# Reading a basic, aromatic surface: a minibinder against an HNH homing endonuclease

Target, HNH homing endonuclease (possibly one domain of it): MIEIWKDIPNFEGIYQISNTGKVKSIERIVVCSDGQLKPVKERLISFGDNGHGYKFCYLWKNNKSYRHYIHRLVADAFVNNPNPKNYTEINHINSITYDNNYINLEWCNRSLNMKAAYKAGHRDNHKKIKYSNKPIFKYGK

Starting binder, a minibinder of 88 residues: SAEERAALRKELLDLIRELLAEQGIEDSSLIEAFLAAVDSGDSSLSPDEKNLAAQYVADILFEIIESGKIPPDFIDDELERYIDFAEQ

Folding the sequences together gives this model.
């Protein structure tokens, strides 16, 4: 698989996301407190885990940090959303929440999927559907 | 207790410094200045310097969590403290 990198929206010139679920800080210049210009080398960013396998990182801009979940960064950049109005959640196709390769991600609507499963008489299976991509996981705290 | 948390903080700082030396991170003096500034509350570091240092510290803390040497909840608390300071 060829690894492809894209600028993360609102972080152009600072961070990029790969189709394989990596994030890098790109080479750039910052200003030190003494006015010196400091080159910053390109490097991969390490990820935290919210305790459920969902990988995240902190991205810095304008003296603010923002927690970003890797699966969302990858899906926004590399996964076609066939219904953006209704599909606002992301599913890990193999149910492995730390596998953020774009081929393992799909846009979905878990509420609609759960309603369909309930009507089809799959109530026990409905409770077993994992909410691995639920947006409520803004697990900053 | 406060004494136990102070001991954990010292152990955590020792581990951070060990990893900085081991990895040969070129910005280690900046990161050391950042760590000292968090405790004192005074810093002449620029916003870009604080953000850069905070990013490196977060990376190191995630590695320390994987080592199992420090309780993860304590590391999470310290990371929040570092982030809050960097955003001031």
């Amino acid at each position: 698989m060829i690894e492809i990198w894209k600028d993360i929206p609102n972080f152009e010139g600072i961070y990029q996301i790969s189709n394989t679920g990596k994030v890098k800080s790109i080479e750039r210049i910052v200003v030190c407190s003494d006015g010196q210009l400091k080159p910053v080398k390109e490097r991969l960013i390490s990820f935290g885990d919210n305790g459920h396998g969902y990988k995240f990182c902190y991205l810095w801009k304008n003296n603010k940090s923002y927690r970003h979940y890797i699966h969302r960064l990858v899906a926004d950049a590399f996964v076609n959303n066939p219904n953006p109005k209704n599909y606002t959640e992301i599913n890990h196709i193999n149910s492995i929440t730390y596998d953020n390769n774009y081929i393992n991600l799909e846009w979905c609507n878990r509420s609609l999927n759960m309603k369909a499963a309930y009507k089809a008489g799959h109530r026990d299976n409905h409770k077993k559907i994992k909410y691995s991509n639920k947006p409520i996981f803004k697990y900053g705290k | 207790s406060a004494e136990e948390r102070a001991a954990l903080r010292k152990e955590l700082l020792d581990l951070i410094r060990e990893l900085l030396a081991e990895q040969g991170i070129e910005d280690s003096s900046l990161i050391e200045a950042f760590l000292a500034a968090v405790d004192s509350g005074d810093s002449s570091l620029s916003p870009d310097e604080k953000n850069l240092a905070a990013q490196y510290v977060a990376d190191i803390l995630f590695e320390i969590i994987e080592s199992g040497k420090i309780p993860p909840d304590f590391i999470d608390d310290e990371l929040e403290r570092y982030i809050d300071f960097a955003e001031q």

HNH homing endonucleases are enzymes that cut DNA. Everything said here about structure or outcome comes from computation; nothing has been measured in a laboratory.

The target site combines strands and loops. Its strand residues include Y15, R28, V30, V31, C32, K38, V40, F56, Y58, W60, K61 and K64, and its loops contribute S33, K41, R43, S46, F47, G48 and N63, among others. The surface therefore offers aromatic rings, small nonpolar patches and many positive charges.

The binder meets it mainly with helix 3, supported by helix 4 and a loop. In the starting model, binder E26 and D27 form salt bridges with target K41 and K38, and binder S46 hydrogen-bonds to the backbone of V31. Binder Y56 lies against R43, while I83 and A86 lie against W60, I83 also reaching Y58.

Each mutant below is compared with the reference, meaning the best design so far. At first, that is the starting binder.

## 1. F62→Q

Binder F62, on helix 3, sits among target S46, F47, G48, F56 and Y58. The edit replaces its aromatic ring with a polar amide side chain.

The edit is predicted to be strongly harmful, and the reference stands. The model finds no reliable placement for the mutant, so new contacts cannot be described. A likely reason is that glutamine is a poor substitute for a ring in a largely aromatic setting.

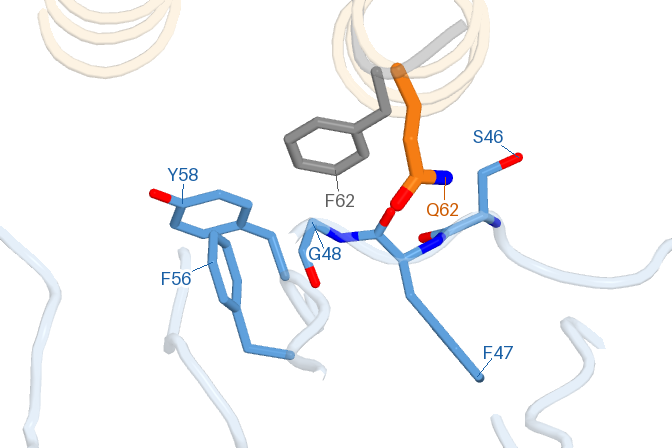
F62→Q, laid onto the earlier design's pose, near target S46, F47, G48, F56 and Y58; the old side chain is gray, the new one orange and the target's residues blue. Dashes in these pictures mark polar contacts in a single prediction; only those that persist from model to model count as bonds in the text.

## 2. N51→M

N51, also on helix 3, rests against target W60. Methionine is longer than asparagine and has no amide, so the edit exchanges polarity for a flexible nonpolar chain.

Predicted affinity decreases plainly, and the reference is unchanged. M51 still touches W60, so the loss does not come from losing that neighbor. The missing polar group may matter, although the contacts alone do not settle it.

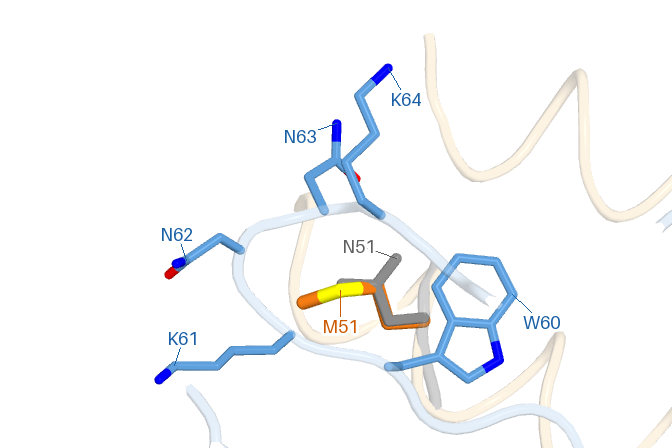
N51→M beside target W60, K61, N62, N63 and K64.

## 3. E49→N + Q55→F + F62→Q

Three helix 3 positions change together. E49 touches target C32 and S33 and hydrogen-bonds to both the side chain and the backbone of S33. Q55 hydrogen-bonds to Y15 and lies against I45 and W60. F62 fills the aromatic region described above.

The combination is expected to hurt badly, and it is not carried forward. Its pose is too uncertain to give new contacts. F62→Q is already strongly harmful alone, which may be enough to account for the result; the shares of E49→N and Q55→F remain unknown.

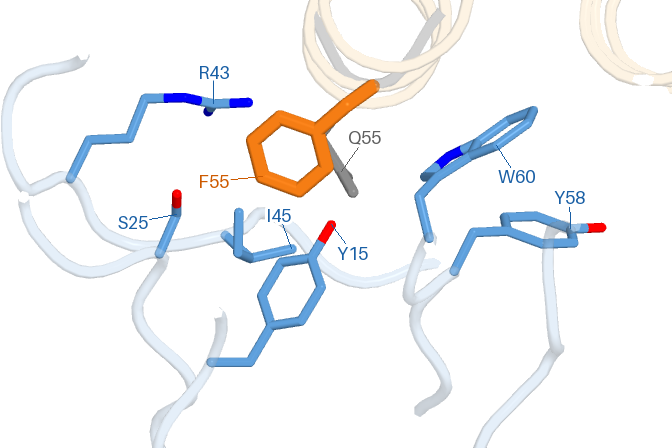
Q55→F, laid onto the earlier design's pose, near target Y15, S25, R43, I45, Y58 and W60.

## 4. E26→Y + A54→E + E87→Y

E26 is a loop residue that forms a salt bridge with target K41. A54, on helix 3, is a small residue against W60. E87, on helix 4, touches W60 and K64, hydrogen-bonds through its side chain to the backbone of S65, and uses its own backbone to hydrogen-bond to N63.

The modelled interaction becomes far weaker, so the reference remains in place. No trustworthy pose emerges. Two edits remove negative charge near target lysines, and the third puts a larger, charged side chain beside W60. Any of these could contribute, but this mutant cannot separate them.

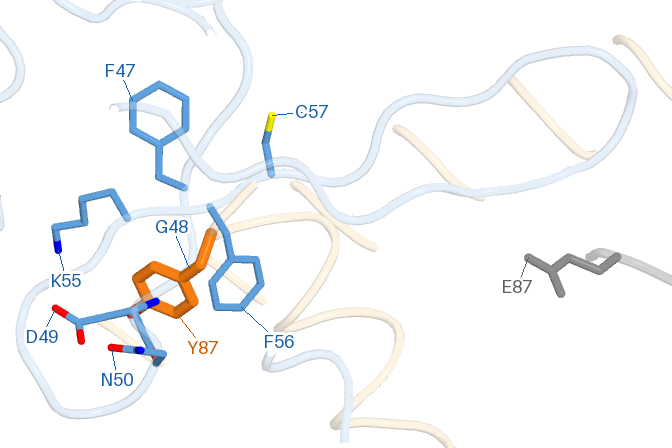
E87→Y, laid onto the earlier design's pose, near target F47, G48, D49, N50, K55, F56 and C57.

## 5. F62→S

Here F62, with its contacts to S46, F47, G48, F56 and Y58, gives way to a small polar residue.

The edit is predicted to be harmful, plainly rather than drastically, and the reference holds. S62 keeps contact with F47 and hydrogen-bonds to the backbone of G48, while the whole pose shifts. Elsewhere, N51 and Q55 gain hydrogen bonds to W60 and R28, and L52 reaches V30. In exchange, D48 loses V30, Q55 loses I45, and D59 loses its hydrogen bond to the backbone of S46. Serine is probably too small to replace the ring's broad nonpolar contact.

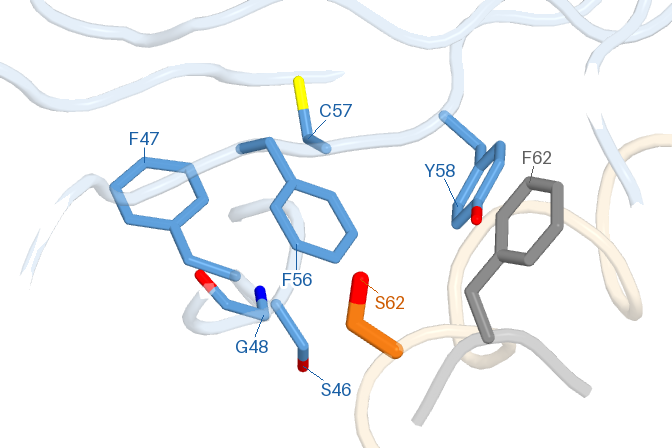
F62→S, with the old binder laid onto the new pose, near target S46, F47, G48, F56, C57 and Y58.

## 6. L79→I

L79, on helix 4, only grazes target Y58. Isoleucine has the same atoms as leucine in a different branching pattern, so size and polarity hardly change.

Predicted affinity decreases sharply, and the edit is dropped. The model offers no dependable pose from which to read the new contacts. The slight contact with Y58 does not explain so large an effect, and the cause stays open.

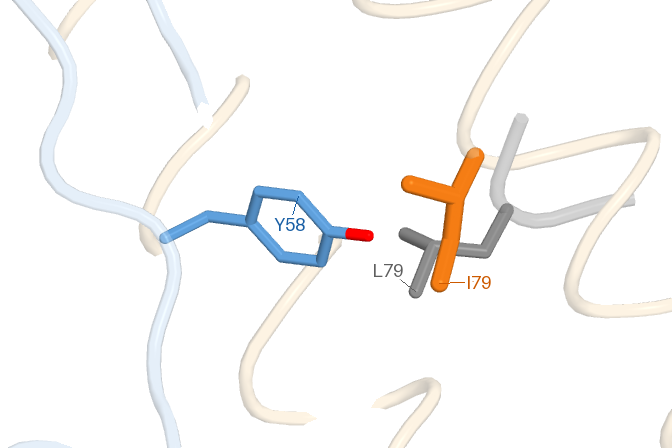
L79→I beside target Y58.

## 7. E32→D

E32 lies on helix 2 and has no steady contact with the target. Aspartate keeps the negative charge on a shorter side chain.

The edit is expected to hurt, by a plain margin, and the reference is kept. D32 has no steady target contact either. The interface therefore gives no explanation, and any effect would have to be indirect.

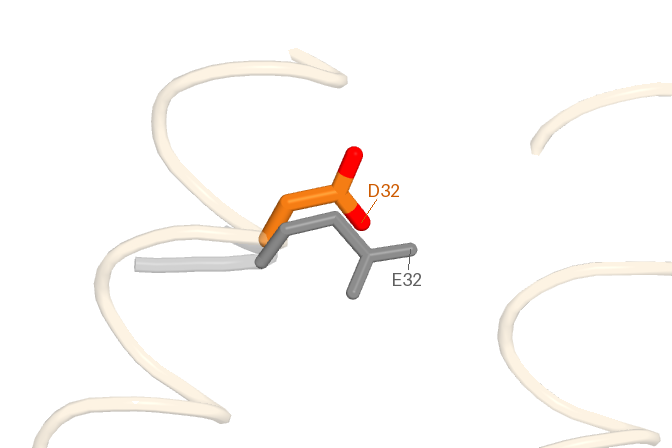
E32→D, where no target residue is close enough to be drawn.

## 8. Q55→G

Q55 hydrogen-bonds to target Y15 and lies against I45 and W60. Glycine removes the entire side chain.

The modelled interaction gets much weaker, leaving the reference as it was. The pose is not reliable enough to list what G55 touches. The probable reason is simple: glycine has no side chain with which to replace either the hydrogen bond or the surrounding contacts.

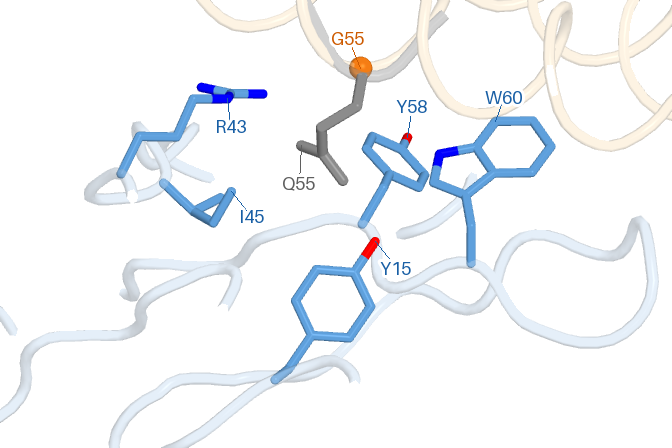
Q55→G, laid onto the earlier design's pose, near target Y15, R43, I45, Y58 and W60.

## 9. A54→L + D59→Y + Q88→R

A54 rests against target W60. D59 forms a salt bridge with R43, touches S46 and hydrogen-bonds to its backbone. Q88, in the loop at the binder's end, comes only marginally near N63.

This mutant is predicted to be strongly harmful, and none of its edits is kept. The model does not settle on a pose. Replacing D59 with tyrosine removes the negative charge opposite R43, a plausible cost, but the blame cannot be divided among the three edits here.

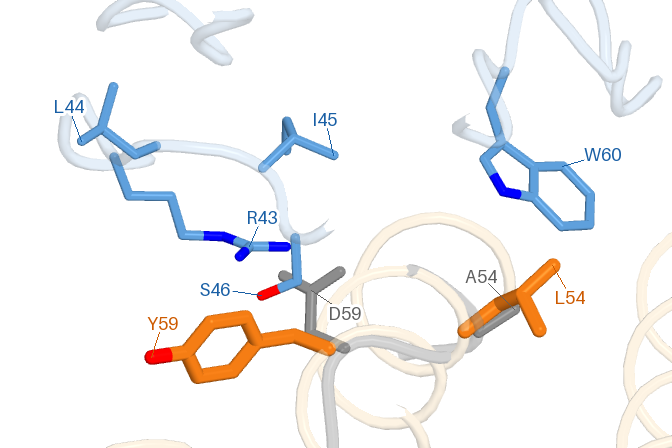
D59→Y and A54→L, laid onto the earlier design's pose, near target R43, L44, I45, S46 and W60.

## 10. E49→R + L52→Q + Q55→N

E49 contacts C32 and S33, with hydrogen bonds to S33. L52 lies against K38 and V40. Q55 pairs with Y15 and touches I45 and W60. The edits reverse a charge, make a nonpolar residue polar, and shorten an amide side chain.

Predicted affinity falls by a large amount, and the reference does not change. New contacts cannot be read with confidence. Reversing the charge at position 49 on a target surface rich in positive residues may be unfavorable, but its effect is not isolated from the other two.

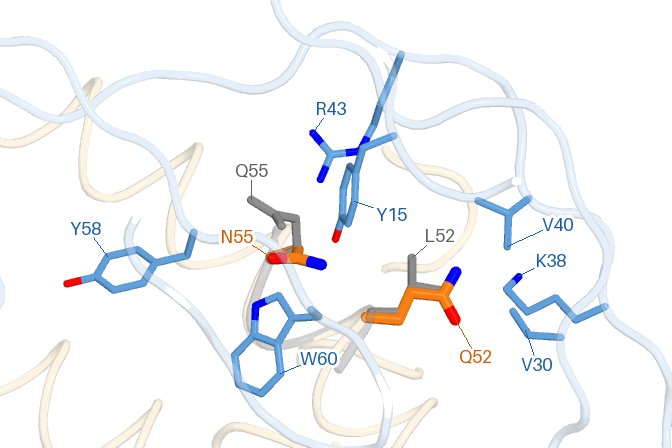
Q55→N and L52→Q, laid onto the earlier design's pose, near target Y15, V30, K38, V40, R43, Y58 and W60.

## 11. E87→R

E87 touches W60 and K64, its side chain hydrogen-bonds to the backbone of S65, and its backbone hydrogen-bonds to N63. Arginine turns the negative charge into a positive one.

The edit is predicted to be harmful, to a plain degree, so E87 stays. R87 retains the hydrogen bond to the backbone of S65 but loses the other contacts. Repulsion between arginine and the positively charged K64 is a likely contributor.

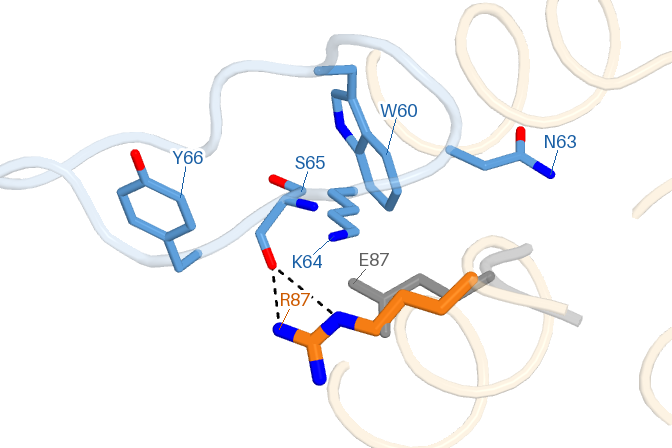
E87→R beside target W60, N63, K64, S65 and Y66.

## 12. D48→V + E49→L + Q88→Y

D48 touches V30 at the start of helix 3. Its neighbor E49 contacts C32 and S33 and hydrogen-bonds to S33. Q88 is only marginally near N63.

The combination is expected to hurt strongly, and the reference survives intact. Its pose is unresolved. Leucine at position 49 cannot form the side-chain hydrogen bonds that glutamate makes to S33, which may be part of the cost; the individual effects remain unseparated.

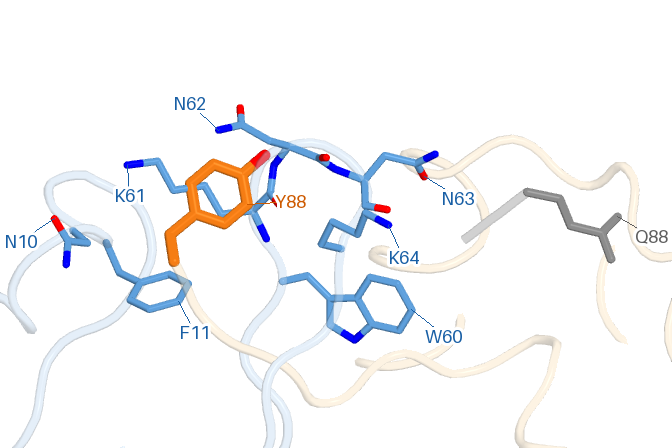
Q88→Y, laid onto the earlier design's pose, near target N10, F11, W60, K61, N62, N63 and K64.

## 13. N51→Q

N51 lies against target W60. Glutamine keeps the amide of asparagine but carries it on a longer side chain.

The edit is predicted to be helpful, by a plain margin, and becomes part of the reference. Q51 still touches W60 and adds a hydrogen bond to N63, while Q55 loses its contact with W60. Extra length combined with polarity may be what helps, since the long but nonpolar methionine is predicted to do worse than asparagine.

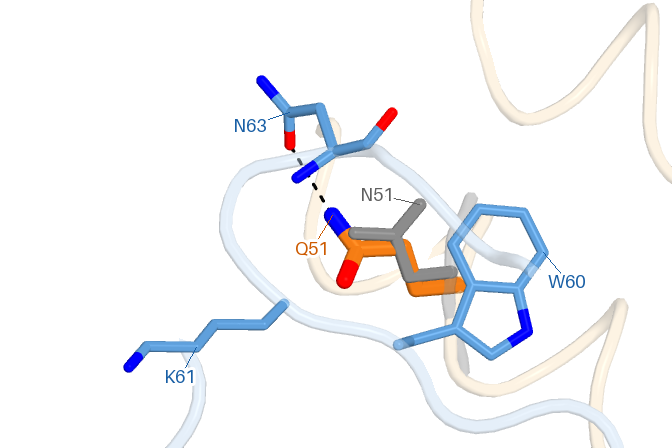
N51→Q beside target W60, K61 and N63.

## 14. D59→S

The reference now carries Q51. Its D59 forms a salt bridge with R43, touches S46 and hydrogen-bonds to that residue's backbone. Serine is shorter and uncharged.

The modelled interaction becomes much weaker, and D59 is retained. The binder adopts a different pose, in which S59 makes only marginal contact with Y58. Loss of the negative charge opposite R43 is the likeliest chemical reason.

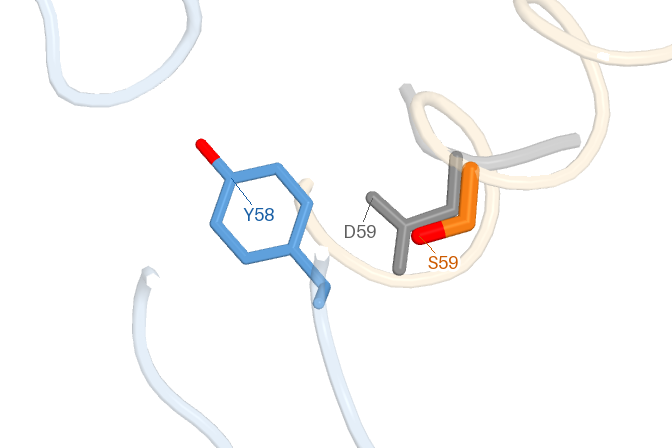
D59→S, with the old binder laid onto the new pose, near target Y58.

## 15. A54→L

A54 contacts W60 with a very small side chain. Leucine is also nonpolar but considerably bulkier, and here it is tested alone.

Predicted affinity drops sharply, and the reference keeps alanine. No reliable pose is available for L54. Because both residues are nonpolar, size is the likely problem: the space beside W60 may not accept a larger side chain.

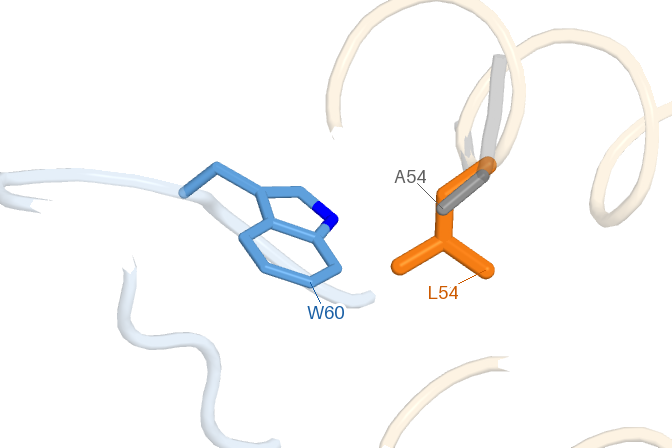
A54→L, laid onto the earlier design's pose, near target W60.

## 16. R17→K + F62→D + E78→A

F62 occupies the region formed by S46, F47, G48, F56 and Y58. R17, on helix 1, and E78, on helix 4, have no steady contact with the target.

The mutant is predicted to be strongly harmful, and all three edits are left behind. Its placement is uncertain. A charged aspartate is poorly suited to a mostly aromatic region, consistent with the losses predicted for glutamine and serine at this position, though the other edits may also contribute.

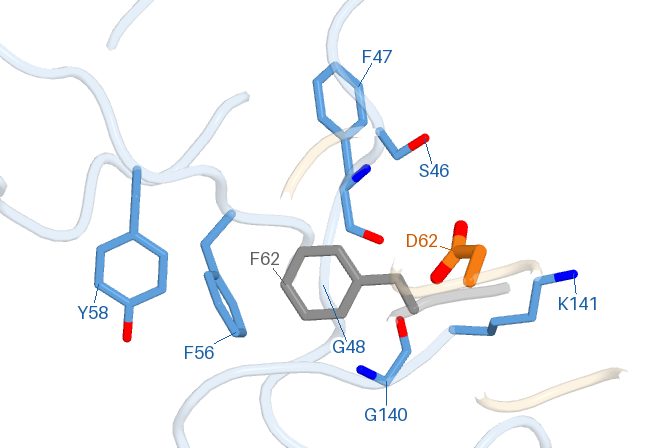
F62→D near target S46, F47, G48, F56, Y58, G140 and K141.

## 17. L19→I + Q23→L + I65→E

L19 and Q23 lie on helix 1 and I65 on helix 3. None has a steady target contact. The edits make a near-equivalent nonpolar swap, replace a polar residue with a nonpolar one, and do the reverse at position 65.

Together they are expected to help, plainly, and all three join Q51 in the reference. The new residues still do not touch the target steadily, although the unedited P47 now contacts N63. That small gain hardly explains the improvement, and credit cannot be assigned to any one edit.

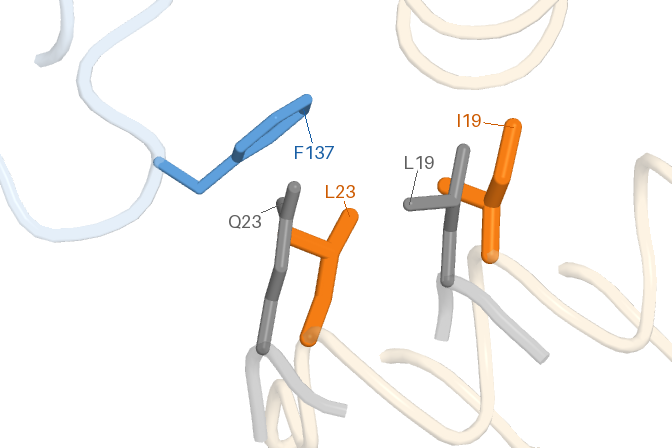
Q23→L and L19→I near target F137.

## 18. L52→D

In the current reference, L52 lies against target V40. The edit replaces a nonpolar side chain with a negatively charged one.

Predicted affinity decreases by a large amount, so leucine remains. The model gives no firm pose for D52. A charged group is probably a poor partner for the nonpolar V40, even with positive residues elsewhere on the surface.

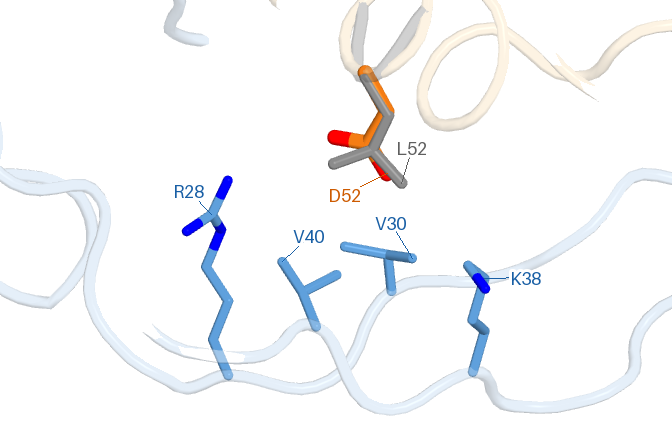
L52→D, laid onto the earlier design's pose, near target R28, V30, K38 and V40.

## 19. P47→R + E65→R + E87→Q

P47 touches N63, and E65 has no steady target contact. E87 lies against W60 and K64 and hydrogen-bonds to both the side chain and the backbone of S65.

The combination is predicted to be harmless, with no meaningful change, and the reference is kept. R47 still touches N63, and R65 comes marginally near D49. Q87 keeps W60, K64 and the hydrogen bond to the backbone of S65; its own backbone also hydrogen-bonds to N63. Glutamine's similar size and polarity may explain why so much is preserved.

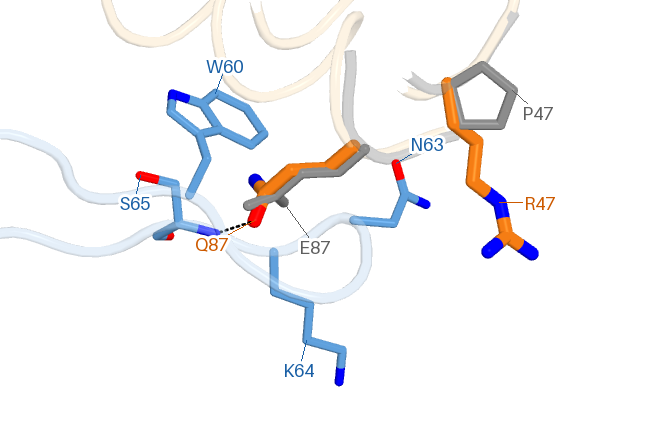
E87→Q and P47→R beside target W60, N63, K64 and S65.

## The resulting design

The best design carries L19→I, Q23→L, N51→Q and I65→E, and is predicted to be far better than the starting binder. Its modelled interface is confident. Q51 still touches W60, but its hydrogen bond to N63 is no longer present, so that bond cannot be the whole explanation for the gain.

Final binder: SAEERAALRKELLDLIREILAELGIEDSSLIEAFLAAVDSGDSSLSPDEKQLAAQYVADILFEIEESGKIPPDFIDDELERYIDFAEQ

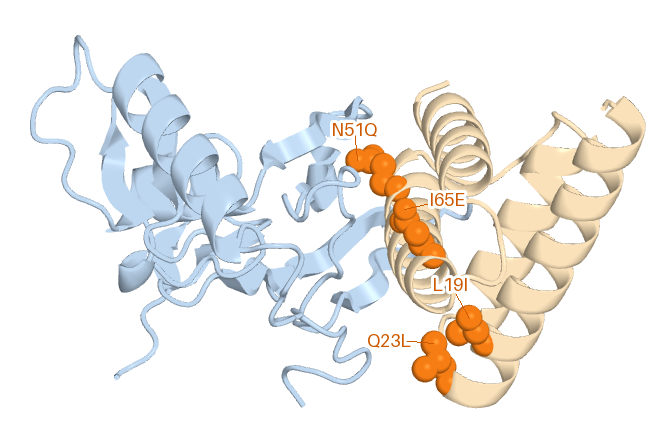
The whole final complex, with the target pale blue, the binder pale orange, and side chains that differ from the start shown as orange spheres.

## What this target wants from a binder

The predictions favor a helix 3 that matches each part of the surface with a different kind of side chain. Position 62 calls for a large aromatic residue among F47, F56 and Y58: glutamine and serine are each predicted to hurt, and aspartate appears only in a harmful combination. Position 52 favors nonpolar leucine near V40, while position 54 needs something small beside W60.

Polar positions are just as specific. D59 supplies negative charge to R43, and serine is a poor replacement. Q55 needs its side chain, as the glycine mutant shows; phenylalanine and asparagine were tried only alongside other edits. At position 51, glutamine is preferred to asparagine, and asparagine to methionine. E49 makes a well-connected contact with S33, but its edits were never isolated.

On helix 4, position 87 favors a polar side chain without positive charge: arginine is predicted to hurt, while glutamine is tolerated in combination. E26 and D27 suit K41 and K38 by charge, although that preference has not been tested separately.

The main things to avoid are polar replacements in the aromatic region, bulk beside W60, and loss of negative charge opposite R43. Caution also extends beyond direct contacts. L79→I and E32→D are predicted to hurt for reasons the interface does not show, and the helpful trio at positions 19, 23 and 65 works without steady contacts of its own.